Side-chain edits to a nanobody against a Bacteroidota carbohydrate-binding protein

The site on this Bacteroidota carbohydrate-binding protein posed a mixed chemical problem. Its strands presented aromatic and aliphatic side chains, while its loops interspersed further hydrophobic residues with aspartates. A binder had to cover nonpolar surface while accommodating the charges beside it. All structures and binding outcomes described here are computational predictions, and none came from an assay.

Target sequence, possibly one domain of the protein: MDFGKKGAAGFTARVGTTHNSDVTMDVRLDRLTGPVIATVKVPLTGGDDRWETVKAEVKEKTTGVHDLYFIFNGKAAKDVMFFDYWTFLENN

Starting nanobody (VHH) sequence: QVQLVESGGGLVQAGDSLRVSCAGSGFTFRNYFMGWFRQAPGKEREFVASIYPRGRANYADSVRGRFTISRDNAESMMYLQMNSLKPEDTAVYYCAASTVFSITGRNAELYDYWGQGTQVTVSS

The two are predicted to dock like this:
Amino acid sequence: MDFGKKGAAGFTARVGTTHNSDVTMDVRLDRLTGPVIATVKVPLTGGDDRWETVKAEVKEKTTGVHDLYFIFNGKAAKDVMFFDYWTFLENN
Amino acid sequence: QVQLVESGGGLVQAGDSLRVSCAGSGFTFRNYFMGWFRQAPGKEREFVASIYPRGRANYADSVRGRFTISRDNAESMMYLQMNSLKPEDTAVYYCAASTVFSITGRNAELYDYWGQGTQVTVSS
Repeated sequence: MDFGKKGAAGFTARVGTTHNSDVTMDVRLDRLTGPVIATVKVPLTGGDDRWETVKAEVKEKTTGVHDLYFIFNGKAAKDVMFFDYWTFLENN
Repeated sequence: QVQLVESGGGLVQAGDSLRVSCAGSGFTFRNYFMGWFRQAPGKEREFVASIYPRGRANYADSVRGRFTISRDNAESMMYLQMNSLKPEDTAVYYCAASTVFSITGRNAELYDYWGQGTQVTVSS
């Protein structure tokens, strides 16, 4: 992912889970254990084909080219099944 | 118990097509980020393709336009359709699965589960 010189300000994704549990997704830079730049709550959407668009601020100015890892945390994290779309919003 | 079993490998001639398959069991297949890797004799394992639960695919540059990854979540199957095969495609092909996602899935450390592989040999 190339964030350019101005970097990213926001992150959006389409996600959902089938269980009533607090599930989050961290966006980590460069490594599986890398710094977290955004975190979203994963909504309970209740179905195999149901998801919502979620948003978070990008916590640190992140510029240039990076690998990204999307890591789900929480009691029901293995039941997240609706993640196939994401985007970043550019800083002004 | 999580199991991934590859099948469909074989000996083909350059220019031929071949489809390899991966059967998954012991986990909720439709929730997993899946990938294909390959390893030629004397070389390191290399990324071939990856696929998100809903079908978004990523490819290594060396196979883009020739290979197609797909999945059938109802049958817990993943496929790799390999067209216009070249001798340099000769390798053991491995399927892999993860609950962790990345943009491309090219880092083998992402994947928690691996099959035992199926041999594909492309003669000139």

Residues are numbered sequentially along each chain, not by an antibody scheme. In the starting model, binder CDR3 lay against the target's strands, CDR2 reached target D84 and W86, and CDR1 met target D48 and M81. A script chose the edits, and each variant was built on and compared with the incumbent, the best design up to that point.

The first variant was F33->L + L110->E. Binder F33 in CDR1 had no persistent target contact, while L110 in CDR3 rested against target Y69. The predicted effect on affinity was strongly detrimental. No reliable binding pose emerged. A carboxylate may have been poorly tolerated beside the aromatic ring, or F33 may have supported the binder's loops; the pairing left the cause open.

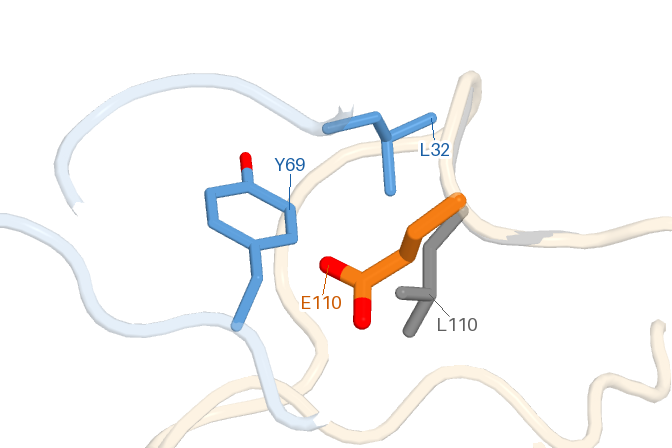
Binder L110->E near target L32 and Y69, with the old side chain in gray, the new one in orange and target residues in blue. Dashes in these pictures mark polar contacts in a single prediction; a bond that most other predictions lack is treated as absent in the text.

L110->M alone replaced the same leucine against target Y69. Modeling suggested that the binder gained considerable affinity, and this variant became the incumbent. M110 now touched target L32, and binder N107 added packing against Y69 to its existing hydrogen bond. The longer, flexible methionine probably reached more of this nonpolar patch without bringing in a charge.

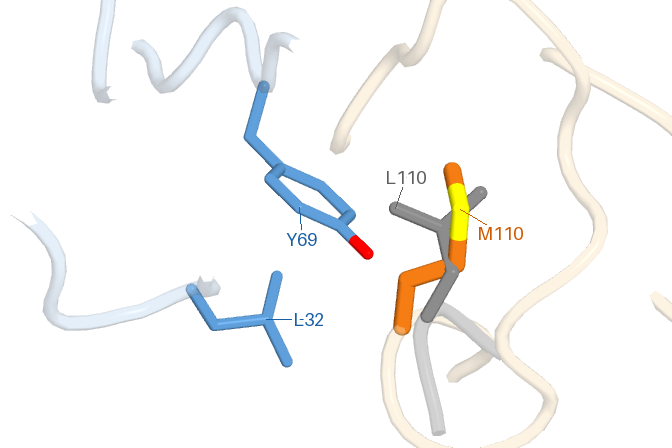
Binder L110->M near target L32 and Y69.

N31->D changed a CDR1 residue that lay against target M81. Predicted binding dropped, and the edit was discarded. D31 sat close to target D48. Because aspartate and asparagine are similar in size, repulsion between the carboxylates was the likely cause.

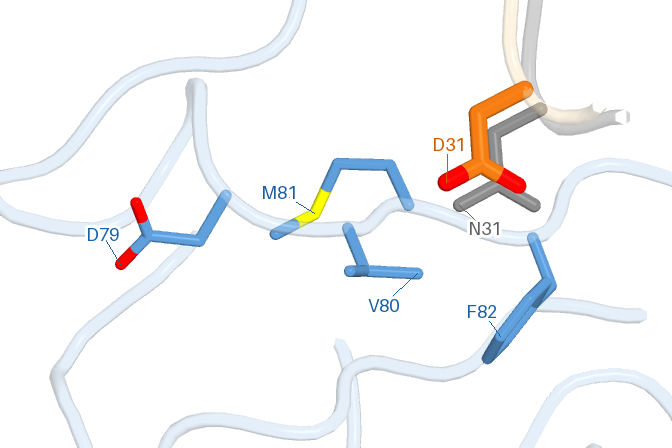
Binder N31->D beside target D79, V80, M81 and F82.

F101->V altered a CDR3 residue that contacted target F70, F72 and F83 and formed a backbone-to-backbone hydrogen bond with F70. The computed effect on affinity was highly unfavorable. V101 kept the hydrogen bond and touched F70 and F83 but no longer reached F72. Binder Y32 gained a hydrogen bond to the backbone of target K78, which did not compensate. Valine was probably too small to fill this aromatic cluster.

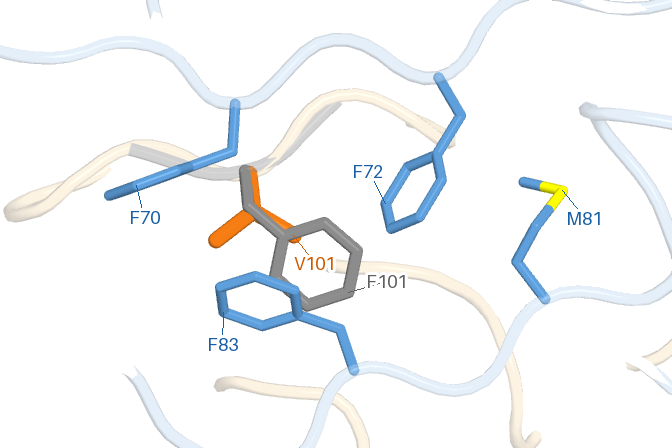
Binder F101->V among target F70, F72, M81 and F83.

P53->N + G55->Y changed CDR2, where P53 grazed target F83 and D84 and G55 had no regular contact. Modeling indicated that the binder lost affinity. N53 only brushed D84, and Y55 found no partner. Binder Y52 gained a hydrogen bond to the D84 backbone, but binder R54 lost its packing and salt bridge with that residue. Either edit could have reshaped the loop.

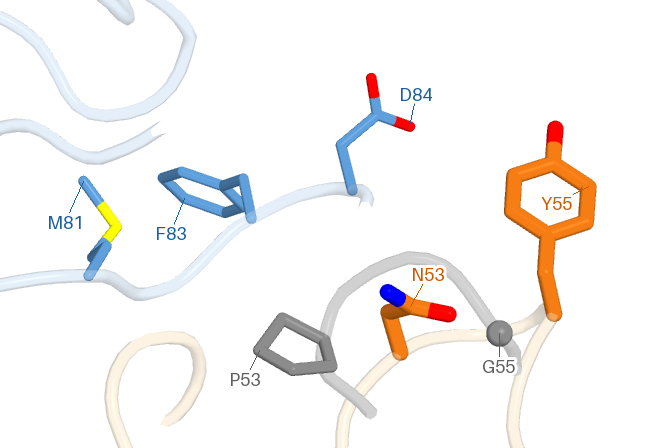
Binder P53->N + G55->Y near target M81, F83 and D84.

V100->Y + I103->F enlarged two CDR3 side chains. V100 touched target I71, while I103 contacted target M1, L68 and W86 and shared a backbone hydrogen bond with L68. Predicted binding fell sharply. The complex could not be modeled with confidence. One or both rings may have been too bulky to let the loop lie against the strand.

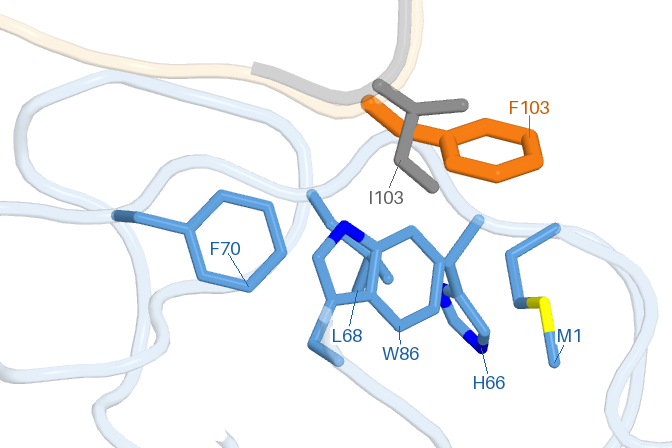
Binder I103->F near target M1, L68, F70 and W86.

G55->N + N107->T combined a change at the noncontacting CDR2 glycine with one at the CDR3 asparagine that hydrogen-bonded to and lay against target Y69. The expected effect on affinity was detrimental. T107 preserved both interactions, N55 made no lasting contact, and binder M110 gained contact with Y69. These contacts did not explain the loss, although removing glycine may have strained CDR2.

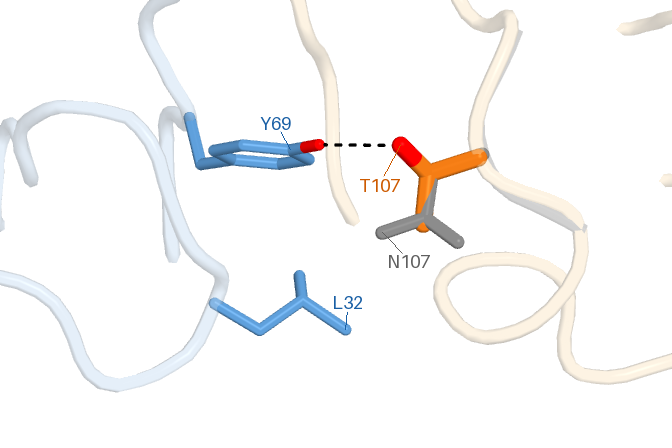
Binder N107->T near target L32 and Y69.

Y52->F + I103->P altered two residues that met target W86. Y52 in CDR2 hydrogen-bonded to it, and I103 touched it along with target M1 and L68. In the model the binder gained affinity, and both edits entered the incumbent. F52 now packed against W86. P103 contacted L68, F70 and W86, giving up M1 and the backbone hydrogen bond to L68. Binder V100 gained contact with target Y69, and binder Y32 bonded to the target K78 backbone. Nonpolar packing around W86 apparently outweighed the lost hydrogen bonds, though this variant did not separate the edits.

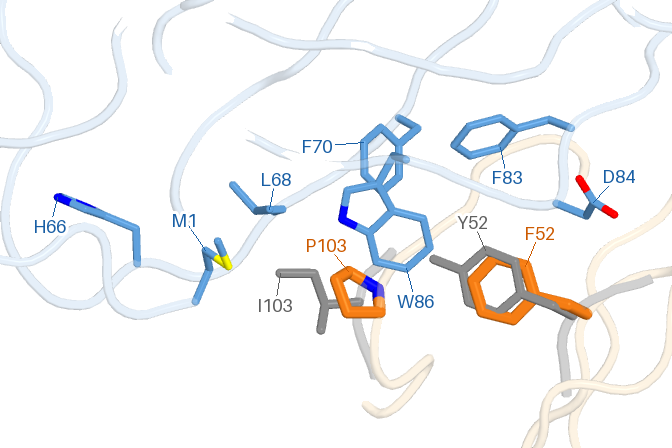
Binder Y52->F + I103->P near target L68, F70, D84 and W86.

F101->N put an amide in place of the binder ring that contacted target F70, F72 and F83. Computed binding dropped steeply. No dependable pose was found. A small polar side chain presumably could neither fill the aromatic cluster nor satisfy its hydrogen bonds there.

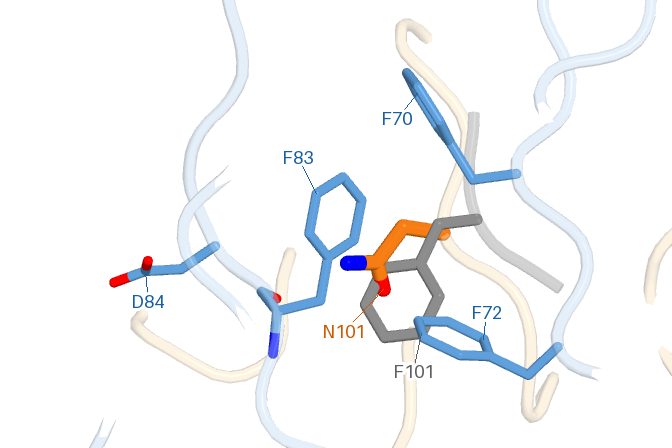
Binder F101->N, laid onto the incumbent's pose, with target F70, F72, F83 and D84.

N107->W replaced the binder's hydrogen-bonding and packing partner for target Y69. The predicted effect on affinity was severely detrimental. W107 nevertheless kept both interactions and added a hydrogen bond to target D67. Binder S102 gained a bond to the target L68 backbone, while binder Y32 lost its bond to target K78. The contacts did not account for so large a loss; the bulky indole may have forced a less favorable fit.

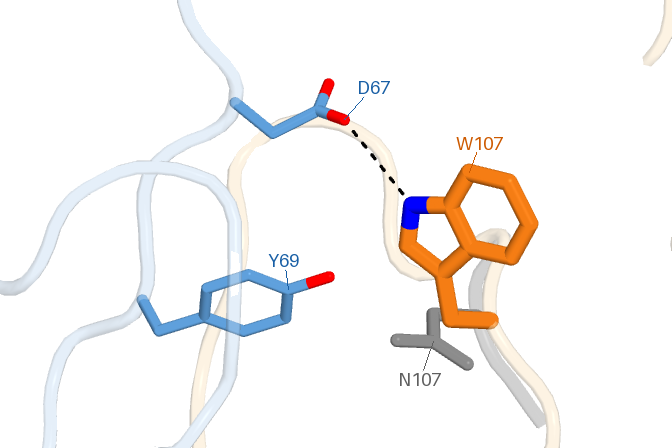
Binder N107->W beside target D67 and Y69.

P53->R + D112->A changed a CDR2 proline that scarcely touched target F83 and a CDR3 aspartate with no steady contact. Modeling suggested a gain in affinity, and both edits were carried forward. R53 formed a salt bridge with target D49, hydrogen-bonded to the backbone of target D48, and lay against M81 and F83. Binder F52 gained contact with target F82, and binder R56 engaged target D84 as binder R54 released it. The Y32 bond to target K78 was lost. Arginine plausibly suited this spot by running its aliphatic stem over hydrophobic residues to reach an acidic loop. A112 made no contact, but removing a negative charge may also have helped.

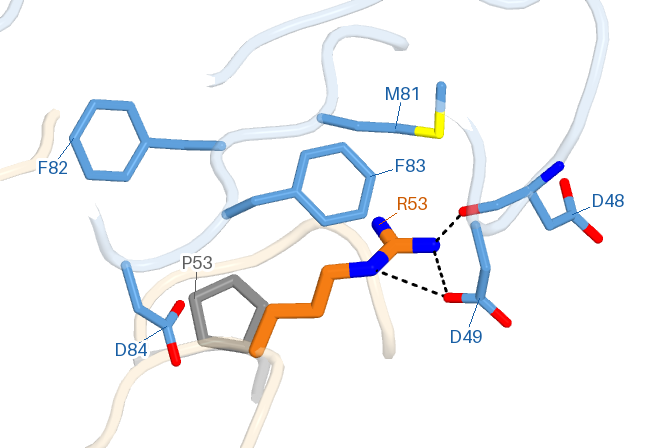
Binder P53->R near target D48, D49, M81 and F83.

G55->R gave a long basic side chain to the CDR2 position that had lacked a target contact. Predicted binding declined. R55 formed a salt bridge with target D84 but also approached the positive charge of target R14. Neighboring contacts shifted, and binder R53 lost target D49 and M81. Repulsion may have contributed, but tyrosine and asparagine at position 55 had also appeared in poorer variants, which suggested that the loop favored glycine's flexibility.

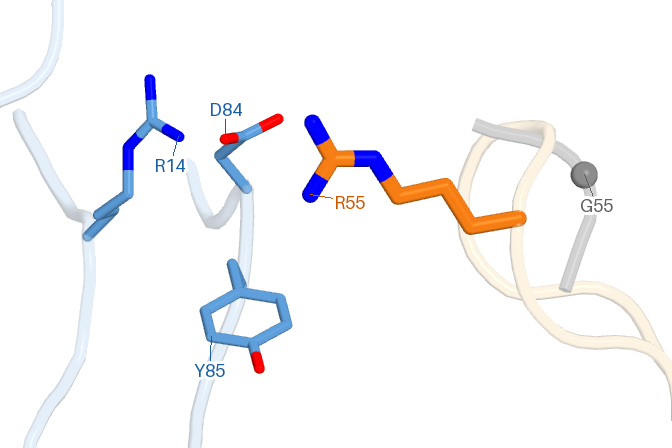
Binder G55->R, with the old binder laid onto the new pose, near target R14, D84 and Y85.

F52->Y restored the hydroxyl to a binder ring that now contacted target F82, D84 and W86. The modeled effect on affinity was detrimental. Y52 kept F82 and D84 but lost W86, probably because the hydroxyl displaced the ring. This single edit supported a role for F52 in the earlier paired gain.

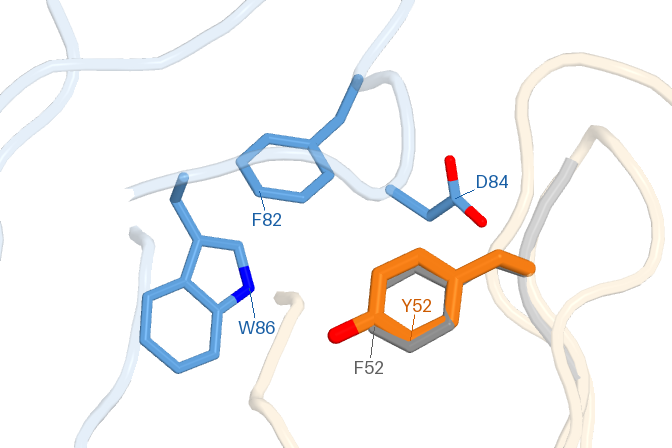
Binder F52->Y beside target F82, D84 and W86.

F52->Y + F101->L paired that edit with a change to the CDR3 ring, which in this incumbent contacted target F70, F72 and F82. Modeling suggested a large loss of affinity. L101 retained those partners and the backbone hydrogen bond, while Y52 touched only D84. Binder R53 lost its salt bridge to target D49, and binder R56 its bond to the D84 backbone. Since F52->Y alone had cost less, leucine was probably an inadequate substitute for an aromatic ring even when it reached the same residues.

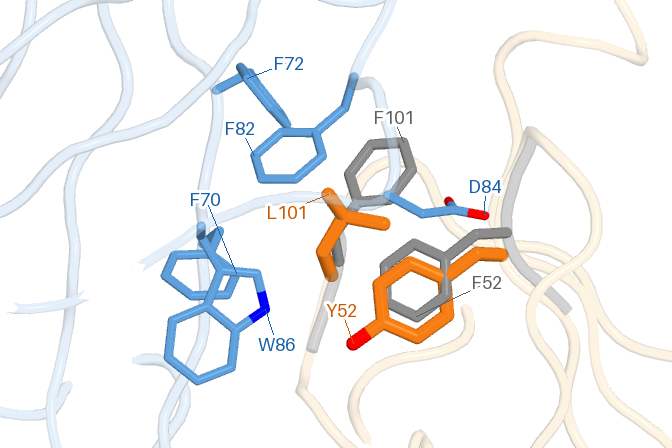
Binder F52->Y + F101->L with target F70, F72, F82, D84 and W86.

F52->A + P103->I removed the binder ring against target F82, D84 and W86 and reverted the proline against target L68, F70 and W86. Expected binding dropped markedly. A52 had no stable contact, I103 exchanged F70 for target M1, and binder R53 lost target D49, M81 and F83. The missing ring may have left a gap and unsettled CDR2, although the reversion could have shared the cost.

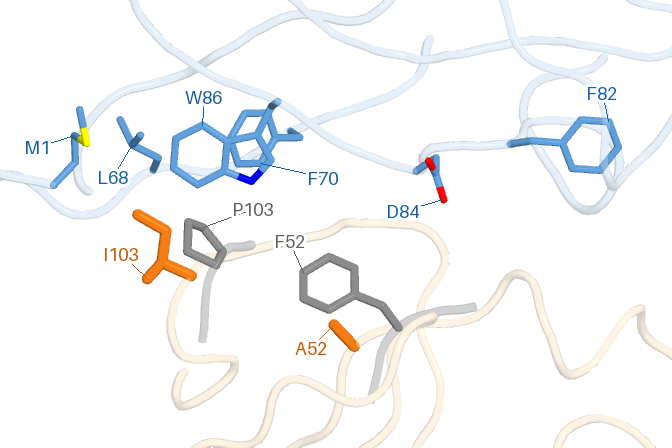
Binder F52->A + P103->I near target M1, L68, F70, F82 and W86.

S102->I + N107->T changed two CDR3 residues that lay against target Y69, with N107 also hydrogen-bonding to it. The predicted effect on affinity was strongly adverse. The model did not settle on a credible pose. T107 had preserved its contacts in an earlier variant, so crowding by the branched I102 was the likelier cause, though it was not tested alone.

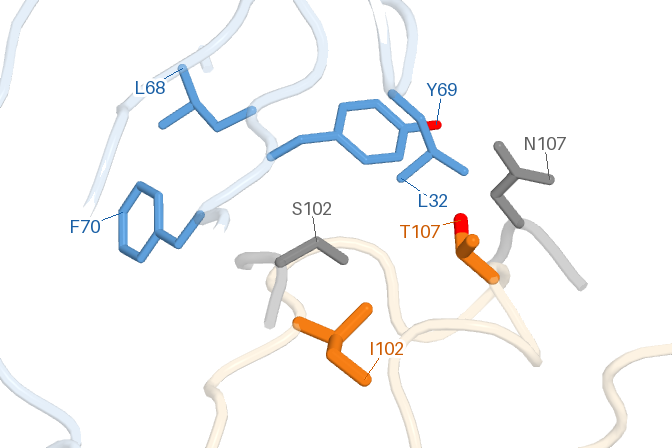
Binder S102->I + N107->T near target L32, L68, Y69 and F70.

Y32->L + R56->K altered CDR1 and CDR2. Binder Y32 just brushed target K78, while R56 lay against target D84 and W86 and hydrogen-bonded to the D84 backbone. According to the model, the binder lost affinity. Binder L32 made no consistent contact, and K56 only skimmed W86. Binder F52 lost target F82 and D84, and the R53 salt bridge to target D49 disappeared. Lysine kept the charge but lacked the flat guanidinium group, which may have mattered beside W86; a cost from Y32->L was not excluded.

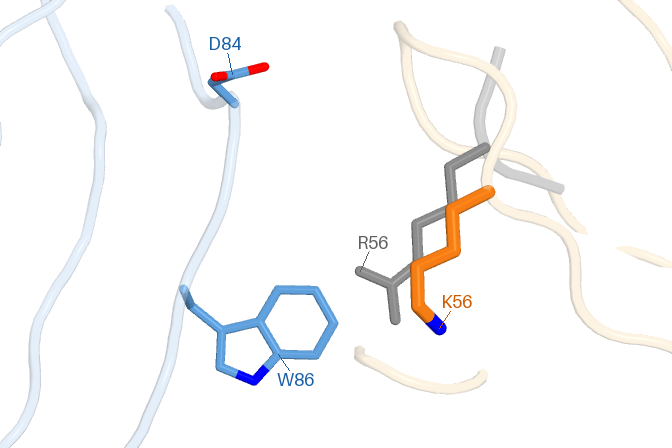
Binder R56->K beside target D84 and W86.

F101->N was then applied to this later incumbent, where the binder ring met target F70, F72 and F82. Predicted binding again fell steeply. As before, no trustworthy pose resulted, suggesting that the updated CDR2 contacts could not replace the aromatic anchor.

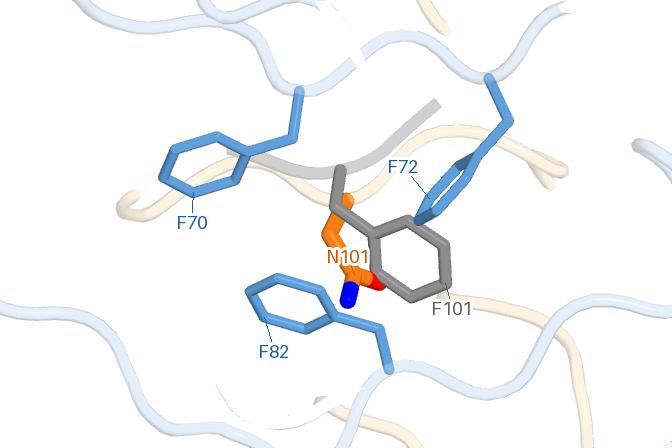
Binder F101->N, laid onto the incumbent's pose, with target F70, F72 and F82.

R30->L + T99->A changed a CDR1 arginine that packed against and salt-bridged to target D48, and a CDR3 threonine that touched target K78. The computed effect on affinity was detrimental. L30 still lay against D48 but could not pair with its charge, and A99 only grazed target F72. CDR2 contacts also rearranged, with binder R53 losing target D49. Weaker charge pairing with the acidic loop was a plausible cause, though the edits were not separated.

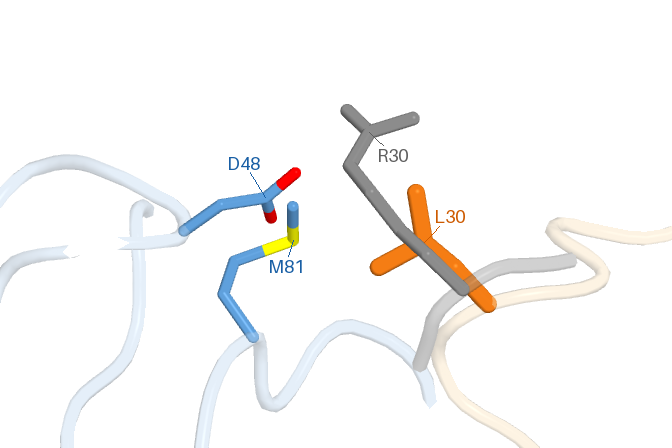
Binder R30->L beside target D48 and M81.

The best design overall carried Y52->F + P53->R + I103->P + L110->M + D112->A. Its interface was modeled with confidence, and it was predicted to bind far better than the starting nanobody.

Final sequence: QVQLVESGGGLVQAGDSLRVSCAGSGFTFRNYFMGWFRQAPGKEREFVASIFRRGRANYADSVRGRFTISRDNAESMMYLQMNSLKPEDTAVYYCAASTVFSPTGRNAEMYAYWGQGTQVTVSS

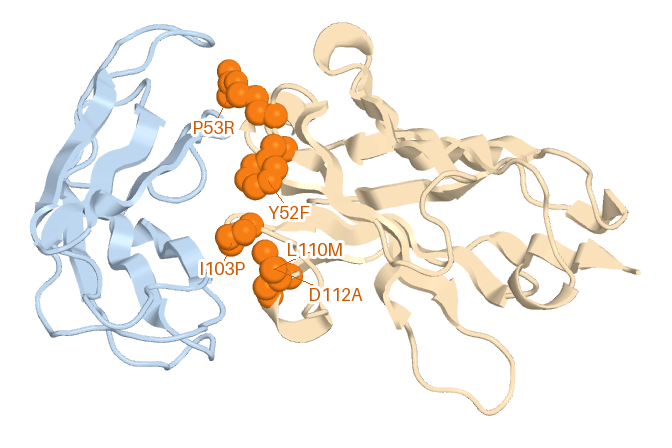
The final complex, with the target in pale blue, the binder in pale orange and side chains that differ from the start as orange spheres.

Against this target, the predictions favored a hydrophobic center with basic residues facing the acidic loops. Binder position 101 needed phenylalanine among target F70, F72 and F82, with its backbone bonded to F70. Target W86 was best covered by phenylalanine at binder position 52 together with proline at 103. Methionine at 110 suited target L32 and Y69, with compact V100, S102 and N107 alongside. Arginines at binder positions 30, 53 and 56 engaged target D48, D49 and D84, respectively, although the evidence for these and for the proline came from paired edits.

The predictions disfavored smaller or polar side chains at binder position 101, a hydroxyl on the ring at 52, an acid at 31 near target D48, and tryptophan at 107. Less certainly, they argued against added bulk at 100, 102 and 103 and against replacing G55. New hydrogen bonds or salt bridges did not by themselves improve predicted binding, so the safest course was to preserve the aromatic packing and the existing charge pairs.